The starting design is a 122-residue nanobody that sits against a largely helical surface of its target, a Gcp-like domain-containing protein from Exiguobacterium. All structures and binding effects described here are computed, not measured.

Target: MKQLMIDTATTRLSVALSEHGQIQAEATVMVSKNHAVTLMPMIEQLMNAVKWTPTELERIVVTTGPGSYTGIRIGVTTAKTLAYTLQLPLVGVSALHLMAAAPNTELPVVALIDARRGNAYIGHYQQNEAVTPDRHASVAAWLEANITGPFVVVGDVEPFRDVLASYDYTEAPAAHSYGRASDLVALGDVTDDVHAFEPEYLRLAEAEAKWLEGQNNG

Starting design: EVQVVESGGGLVQPGGSLRLSCAASGFSLSFVNVALGWYRQAPGNQHERVAIIAALNFPNYPDSVKGRFTISRDNAKNTGYLQMNSLKSEDTAVYYCATVIFIDPYNEDTYWGQGTQVTVSS

Computed backbone of the complex, before any changes:
């Protein structure tokens, strides 16, 4: 399966291509000022590099959040436009799930996106499967309720170091402390957020109805 | 107000060529979340999409026209085109241009032209 993978949930802009579960090309801009003008040229450049035509794509995977509202909207609407144009399945993946895939560990992974005032969006995954559902919660309360052994933490660790200090945790190495679009490679198969685009007709029925209304009223 | 206007239809002999134009106003075709498509409907038949293209030249065609029809867009002129070559009598239909703007995964806005007649006959 040839697939396109997109993450725009943060200031990073990340795109990857895979075939049969193997990454063929990837690019990440660590600080993108304007996802809207950068994303499509990056996709085109990667596809040209591996000599794929658009019709060879079989699936699109995109990060759906939580994260930057503007960044997520740009990634999702671009992915939807491509999936619609090419008549491809579109799969949405949680940004927390993506972040949790980055360390590539057998330990449970806790992904944190700071939501201020001691709260976070919290992901809890092991072997790419949810251990508990994604949650917006107090980090202190959530850890007490859900953590019973060693784990890896990723994402916004610094705001929560005092809360984490009494737990048996390891921070992911810097190179694996954030998700890349290439980390989506297997997540399209294990997520429930599938949004398939069947060939849907642009509103020709609406145009025909307007024509009939003109005849009946005229 | 968003408007879409087709032009370029007419009568041609089999094997001939036509170029349809789709002028858009009220928005820009250069937006990455805009798709431009050409559709046709012959009398007594269901509508058929014959070409669609994303903002950066990602076209798609059904087998019925692949190799004969080419969709393109000139984003500076806010105009789309359908080049139709090797026309056959079964290509006779009203051709509609439509643009789709995707707002989020579940919502889009669609804007249709009024259609232009293409007739292929001896």
């Amino acid at each position: 399966m040839k697939q396109l993978m997109i993450d725009t949930a943060t200031t990073r802009l990340s795109v990857a291509l895979s075939e049969h579960g193997q990454i063929q090309a990837e690019a990440t801009v660590m600080v993108s000022k304007n996802h809207a003008v950068t994303l499509m040229p990056m996709i085109e450049q990667l596809m040209n590099a591996v000599k794929w035509t658009p019709t060879e794509l079989e699936r699109i995977v995109v990060t759906t959040g939580p994260g930057s509202y503007t960044g997520i909207r740009i990634g999702v609407t671009t992915a939807k436009t491509l999936a619609y144009t090419l008549q491809l399945p579109l799969v949405g993946v949680s940004a927390l799930h993506l972040m949790a895939a980055a360390p590539n560990t057998e330990l449970p992974v806790v992904a944190l996106i700071d939501a201020r005032r001691g709260n976070a969006y919290i992901g809890h995954y092991q072997q790419n499967e949810a251990v508990t559902p994604d949650r917006h919660a107090s980090v202190a309360a959530w850890l007490e309720a859900n953590i019973t052994g060693p784990f890896v933490v990723v994402g916004d660790v610094e705001p929560f170091r005092d809360v984490l200090a009494s737990y048996d945790y390891t921070e992911a190495p810097a190179a694996h402390s954030y998700g890349r679009a290439s980390d989506l490679v297997a997540l399209g198969d294990v997520t429930d957020d599938v949004h398939a685009f069947e060939p849907e007709y642009l509103r020709l029925a609406e145009a025909e109805a307007k024509w009939l209304e003109g005849q009946n009223n005229g | 107000e968003v408007q879409v206007v087709e032009s370029g239809g007419g009568l041609v002999q089999p094997g001939g060529s036509l170029r349809l134009s789709c002028a858009a106003s009220g928005f820009s075709l250069s937006f990455v979340n805009v798709a431009l498509g050409w559709y046709r409907q012959a009398p007594g038949n269901q509508h058929e999409r014959v070409a669609i293209i994303a903002a950066l030249n990602f076209p798609n065609y059904p087998d019925s026209v692949k190799g004969r029809f080419t969709i393109s867009r000139d984003n500076a002129k806010n105009t789309g085109y359908l080049q139709m070559n090797s026309l056959k009598s079964e290509d006779t239909a009203v051709y509609y241009c439509a643009t789709v703007i995707f707002i989020d995964p579940y919502n889009e806005d669609t804007y249709w032209g009024q259609g232009t007649q293409v007739t292929v006959s001896s």

Numbering is sequential along each chain, not by an antibody scheme. In the binder's CDR2, F58 rests against target M47, P54 and L82, while N60 hydrogen-bonds to the backbone of target T85. Binder V32 and L56 both meet target M40. In CDR3, F102 lies across target K80, T81 and Y84. Each design modifies the best one so far, called the template.

## Design 1: position 59

P to T at position 59 appears highly beneficial to predicted binding. This CDR2 proline has no stable contact, whereas threonine grazes target T55 and L86. Elsewhere, binder R49 gains a hydrogen bond to the target's T85 backbone, and binder F58 and F102 reach target M40 and T77, respectively. Removing the rigid proline may let its neighbours settle. This design becomes the template.

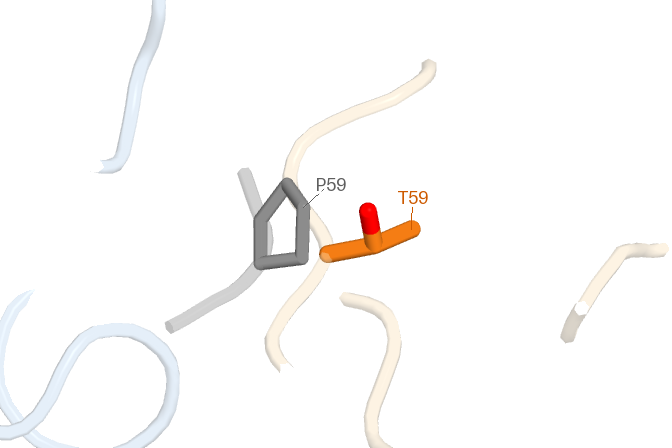
P to T at position 59, old side chain gray and new orange, with no target residue (blue in close-ups) near enough to draw. These views use one predicted model apiece and draw its polar contacts as dashes; the discussion ignores those that don't recur across predictions.

## Design 2: position 32

Incorporating V to S at position 32 is predicted to reduce affinity sharply. This CDR1 valine presses against target M40, while serine only brushes M40 and A36. Binder D104 and W112 also lose contact with target R73 and E208, respectively. In this setting, serine seems to surrender nonpolar contact without compensation. The template stays.

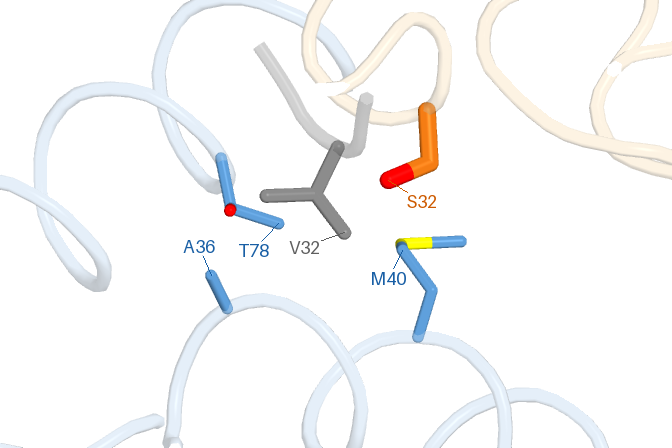
V to S at position 32, beside target A36, M40 and T78.

## Design 3: positions 100 and 105

As a result of V to F at position 100 and P to Q at position 105, predicted affinity increases. Residue 100 still leans on target Y84. Glutamine keeps proline's contact with target V76 and its backbone hydrogen bond to target K80, and extends to target F197. That reach may help, but neither CDR3 replacement is tested alone. Both enter the template.

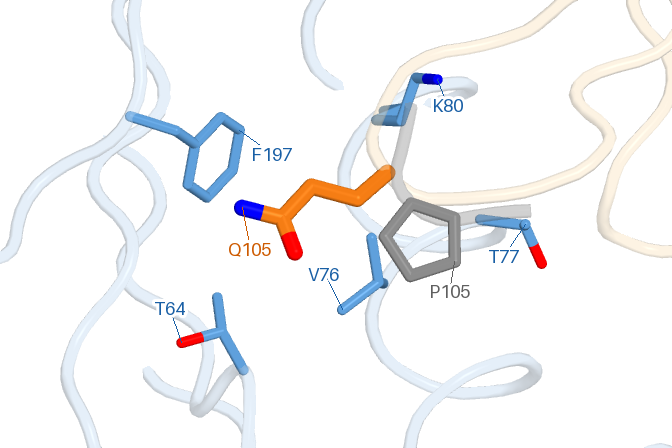
P to Q at position 105, with target V76, K80 and F197.

## Design 4: positions 35 and 56

With A to G at position 35 and L to Y at position 56, modelled binding trails far behind the template's. Tyrosine covers target M40, P41 and E44, as leucine does. Alanine skims target T81 and T85, glycine only T81. Binder R49 loses its hydrogen bonds to the target's Y84 and T85 backbone. Glycine's flexibility or tyrosine's bulk could disturb the fit, and neither is kept.

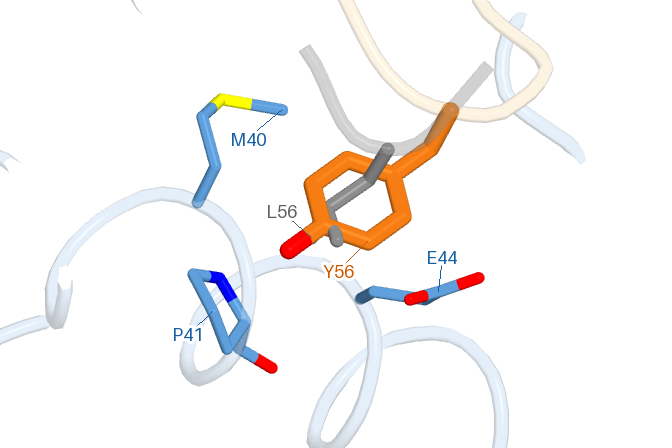
L to Y at position 56, against target M40, P41 and E44.

## Design 5: position 104

D to H at position 104 seems to hurt predicted binding badly. Aspartate's backbone hydrogen-bonds to target K80, but the variant cannot be placed reliably, leaving no contacts to compare. A negative side chain plausibly suits the nearby target R73 and K80. Aspartate stays.

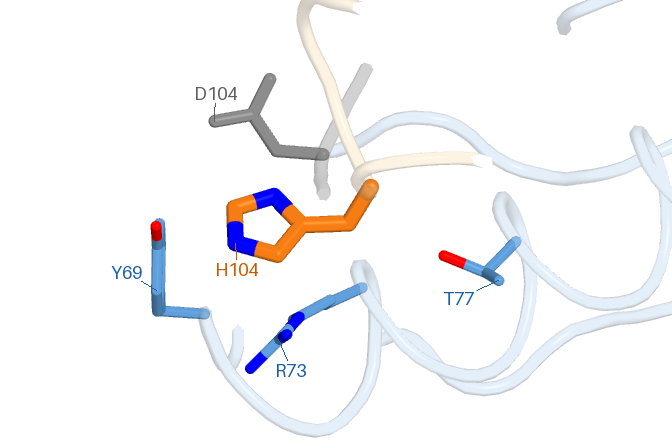
D to H at position 104, near target Y69, R73 and T77.

## Design 6: position 102

F to I at position 102 appears strongly detrimental to modelled binding. Isoleucine retains contact with target T77, K80 and T81 but gives up Y84 and L204. Binder Y39 also loses its hydrogen bond to target Y84, though binder N60 gains one to target Q87. The ring probably spans a surface that isoleucine cannot, and the template keeps it.

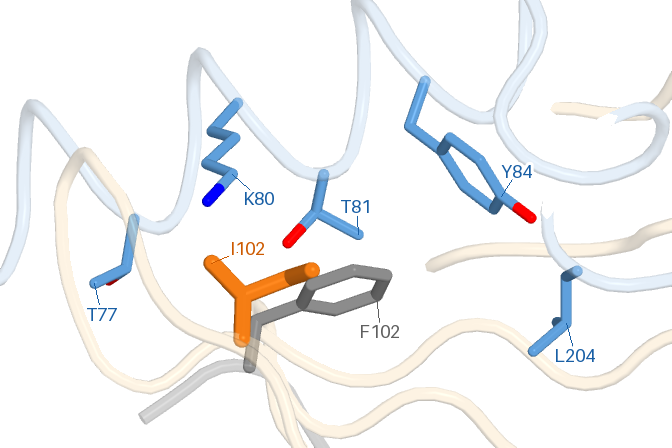
F to I at position 102, among target T77, K80, T81, Y84 and L204.

## Design 7: position 101

Incorporating I to K at position 101 is not expected to alter affinity appreciably. Neither residue engages the target consistently, which probably explains why a charge is tolerated. New framework contacts with target A209 and L212 bring no evident advantage. The template is unchanged.

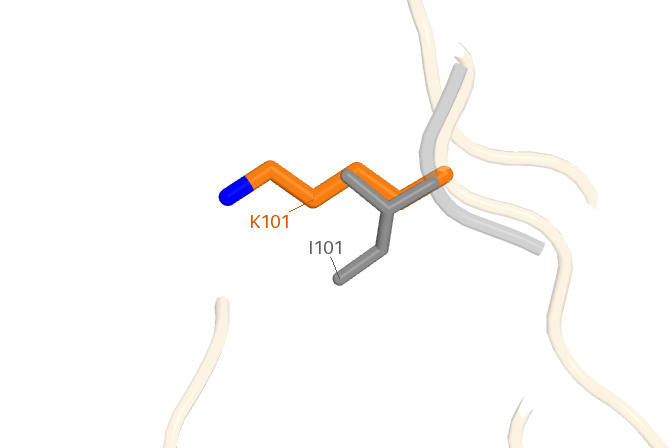
I to K at position 101, with no target residue near enough to draw.

## Design 8: positions 56 and 100

As a result of L to T at position 56 and F to W at position 100, computed affinity falls steeply. The binder sits differently. Residue 56 trades target M40, P41 and E44 for a faint touch on R73, and residue 100 leaves target Y84 for L204, A207, E208 and W211. Either lost hydrophobic surface or added bulk might drive the shift. Both replacements are dropped.

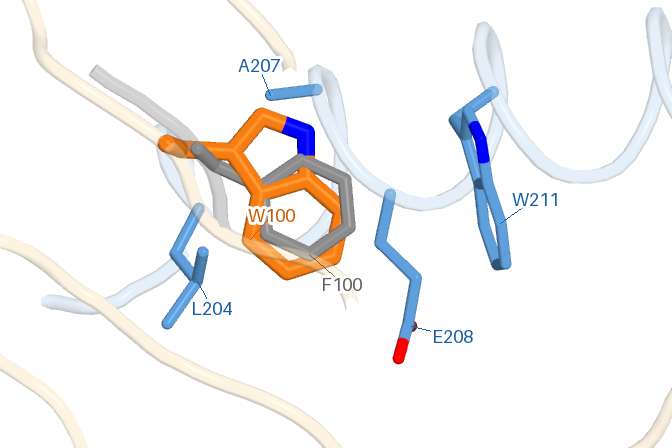
F to W at position 100, with target L204, A207, E208 and W211 and the old binder overlaid on the new pose.

## Design 9: positions 32, 33, 54 and 108

With V to W at position 32, N to F at 33, A to H at 54 and E to I at 108, predicted binding falls far short of the template's. Tryptophan hydrogen-bonds to target T77 and T78, histidine spreads from target T85 to M40, T81 and L82, and isoleucine adds target E200. However, residue 33 loses its backbone hydrogen bond to target T81, and binder F58 leaves target M40 and M47. The added bulk may displace better contacts. The template stands.

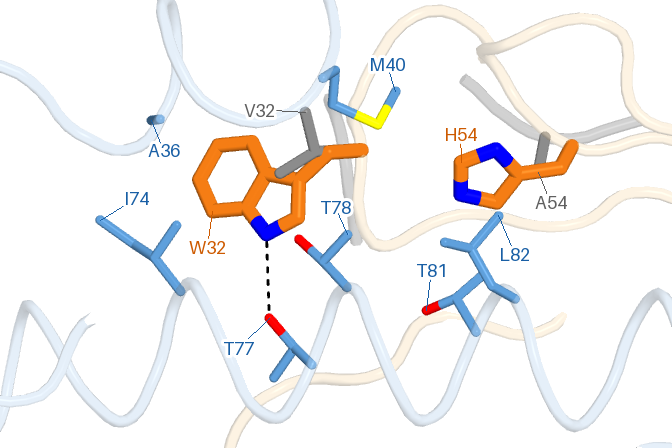
V to W at position 32 and A to H at 54, with target M40, T77, T78, T81 and L82.

## Design 10: positions 58 and 60

Pairing F to H at position 58 with N to V at position 60 seems to hurt computed binding greatly. No dependable arrangement emerges. Histidine is more polar than the phenylalanine covering target M40, M47, P54 and L82, and valine's side chain cannot replace asparagine's hydrogen bond to target T85. Either could be responsible, and neither is retained.

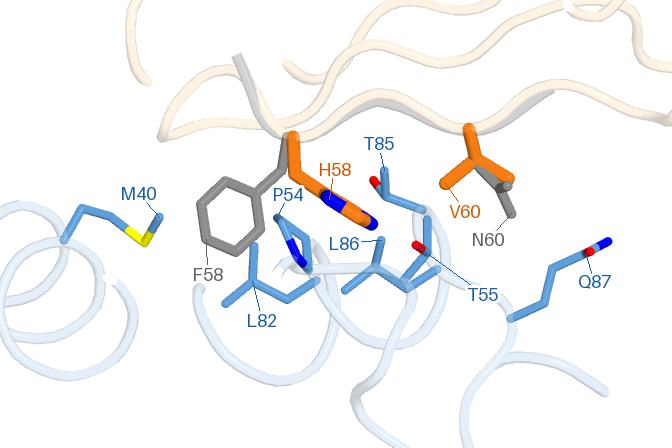
F to H at position 58 and N to V at 60, overlaid on the earlier pose near target M40, P54, L82 and T85.

## Design 11: position 106

Y to Q at position 106 appears very detrimental to predicted binding. Tyrosine only skims target K80 and E200, while glutamine's backbone hydrogen-bonds to target R203. Yet binder V32 and A55 leave target M40, and binder R49 loses its bond to target T85. The local gain may come at the expense of the wider fit. The template stays.

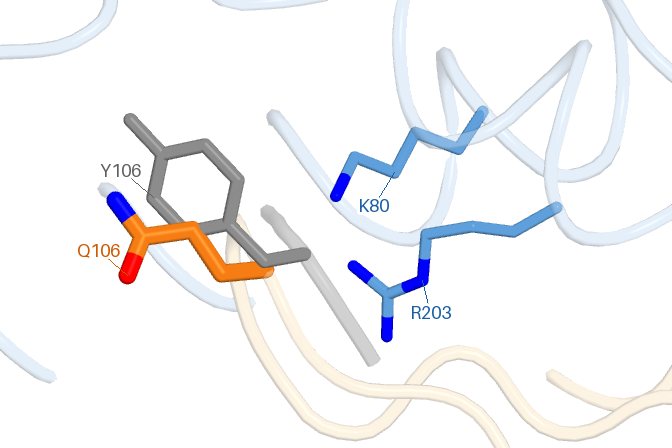
Y to Q at position 106, beside target K80 and R203.

## Design 12: positions 32, 100, 106 and 108

Incorporating V to S at position 32, F to I at 100, Y to D at 106 and E to S at 108 is predicted to boost affinity. S32 keeps contact with target M40 and hydrogen-bonds to target T78 and, through its backbone, T81. I100 still meets target Y84, D106 grazes target K80, and S108 exchanges contact with target L204 for a hydrogen bond to R203.

Alone in design 2, S32 is unfavourable and lacks these bonds, so its value probably depends on the surrounding sequence. No single replacement can take the credit, and all four enter the template.

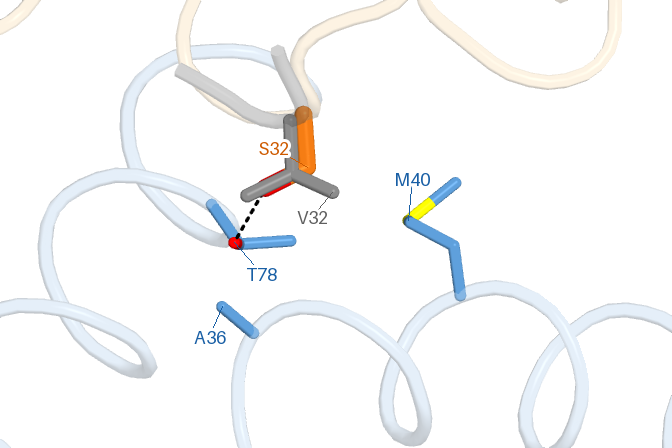
V to S at position 32, with target A36, M40 and T78.

## Design 13: positions 58 and 102

As a result of F to Y at both positions 58 and 102, predicted affinity drops sharply. The variant has no trustworthy placement. In the template, F58 faces target M47, P54, L82 and L86, and F102 stretches from target T77 to L204. One or both sites may lack room or a partner for a hydroxyl. Both phenylalanines remain.

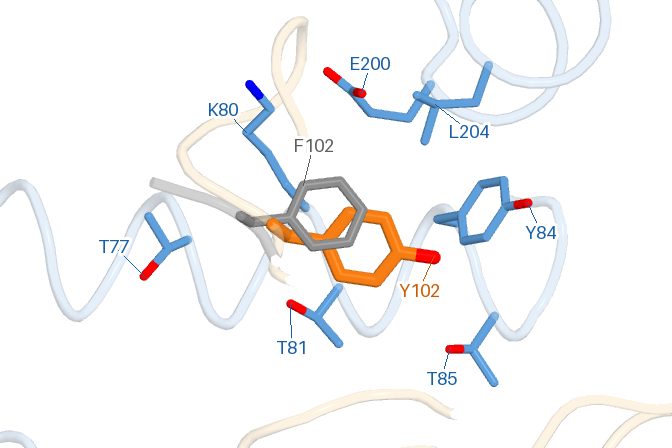
F to Y at position 102, overlaid on the earlier pose among target T77, K80, Y84 and L204.

## Design 14: positions 54, 56, 60 and 102

With A to M at position 54, L to G at 56, N to L at 60 and F to E at 102, modelled binding lags far behind the template's. The original residues engage target T85, M40 and Y84, among others, but the variant's contacts are uncertain. Crowding, lost packing, a missing hydrogen bond or a buried charge could each contribute. None is carried forward.

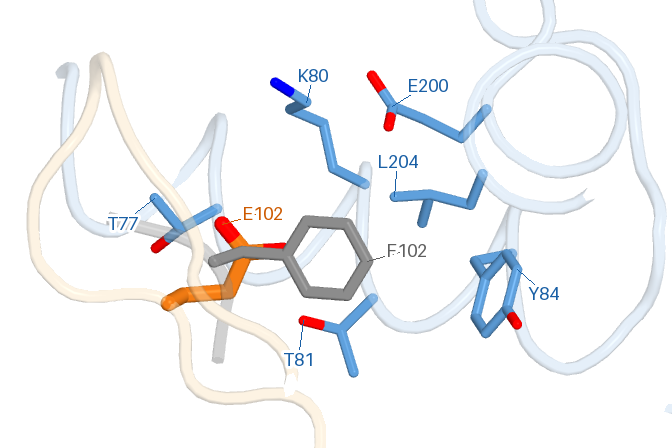
F to E at position 102, overlaid on the earlier pose near target K80, Y84, E200 and L204.

## Design 15: positions 33, 35, 58 and 106

Combining N to H at position 33, A to H at 35, F to Y at 58 and D to N at 106 seems to hurt predicted binding severely. The complex is too uncertain to show why. Histidines might crowd target T77 and T81, and tyrosine again brings a hydroxyl to a nonpolar patch. The template is kept.

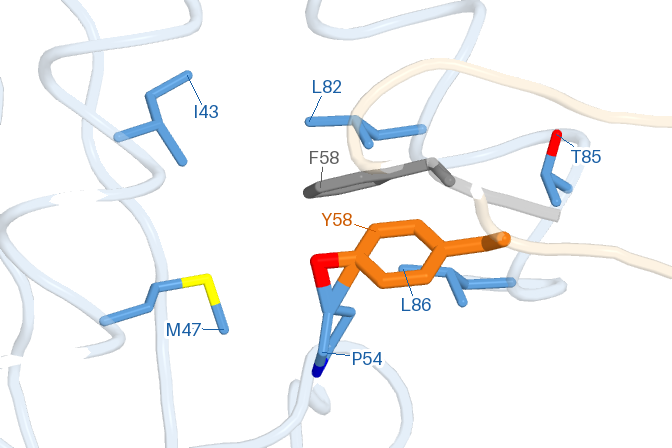
F to Y at position 58, with target M47, P54, L82 and L86.

## Design 16: positions 102 and 103

F to L at position 102 with I to V at position 103 appears highly detrimental to computed binding. The binder cannot be positioned with confidence. Since I103 only brushes target R73 and T77, losing the broad F102 ring is the likelier cause, consistent with design 6. Neither replacement is kept.

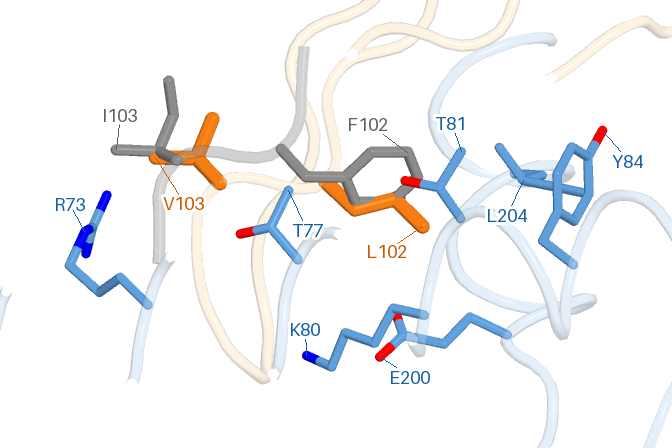
F to L at position 102 and I to V at 103, near target R73, T77, Y84 and L204.

## What the target wants

Design 12 is the best overall, with predicted binding far above the start's. It carries S32, T59, I100, Q105, D106 and S108.

Final design: EVQVVESGGGLVQPGGSLRLSCAASGFSLSFSNVALGWYRQAPGNQHERVAIIAALNFTNYPDSVKGRFTISRDNAKNTGYLQMNSLKSEDTAVYYCATIIFIDQDNSDTYWGQGTQVTVSS

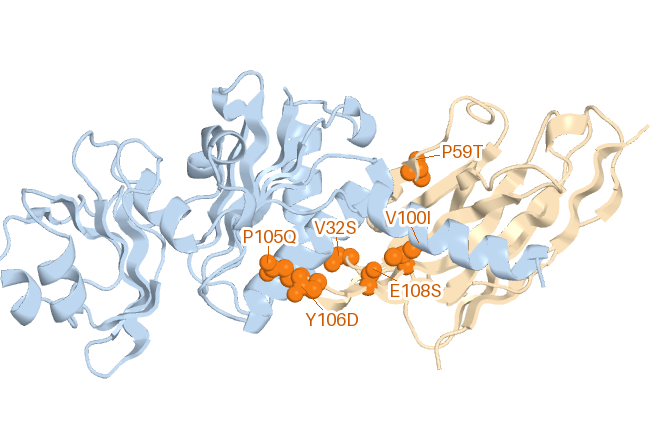
The final complex, target pale blue and binder pale orange, with side chains that differ from the start as orange spheres.

The predictions favour two phenylalanines on the binder: F58 on the hydrophobic patch of target M47, P54, L82 and L86, and F102 across target T77, K80, T81, Y84 and L204. Around them, they favour binder L56 on target M40, a nonpolar residue 100 on target Y84, aspartate at 104, and threonine over proline at 59.

Polar binder residues supply hydrogen bonds: R49 and N60 to the backbone of target T85, S32 to target T78, and S108 to target R203. Framework Y39, H47, Y96 and W112 cover the target helix around E208 and L212, while binder position 101 tolerates lysine.

The predictions disfavour losing the ring at 102 or placing glutamine at 106, along with combinations that make 58 or 102 more polar or add bulk at 32, 33, 35 and 54. They favour a new contact mainly when the rest of the interface stays intact.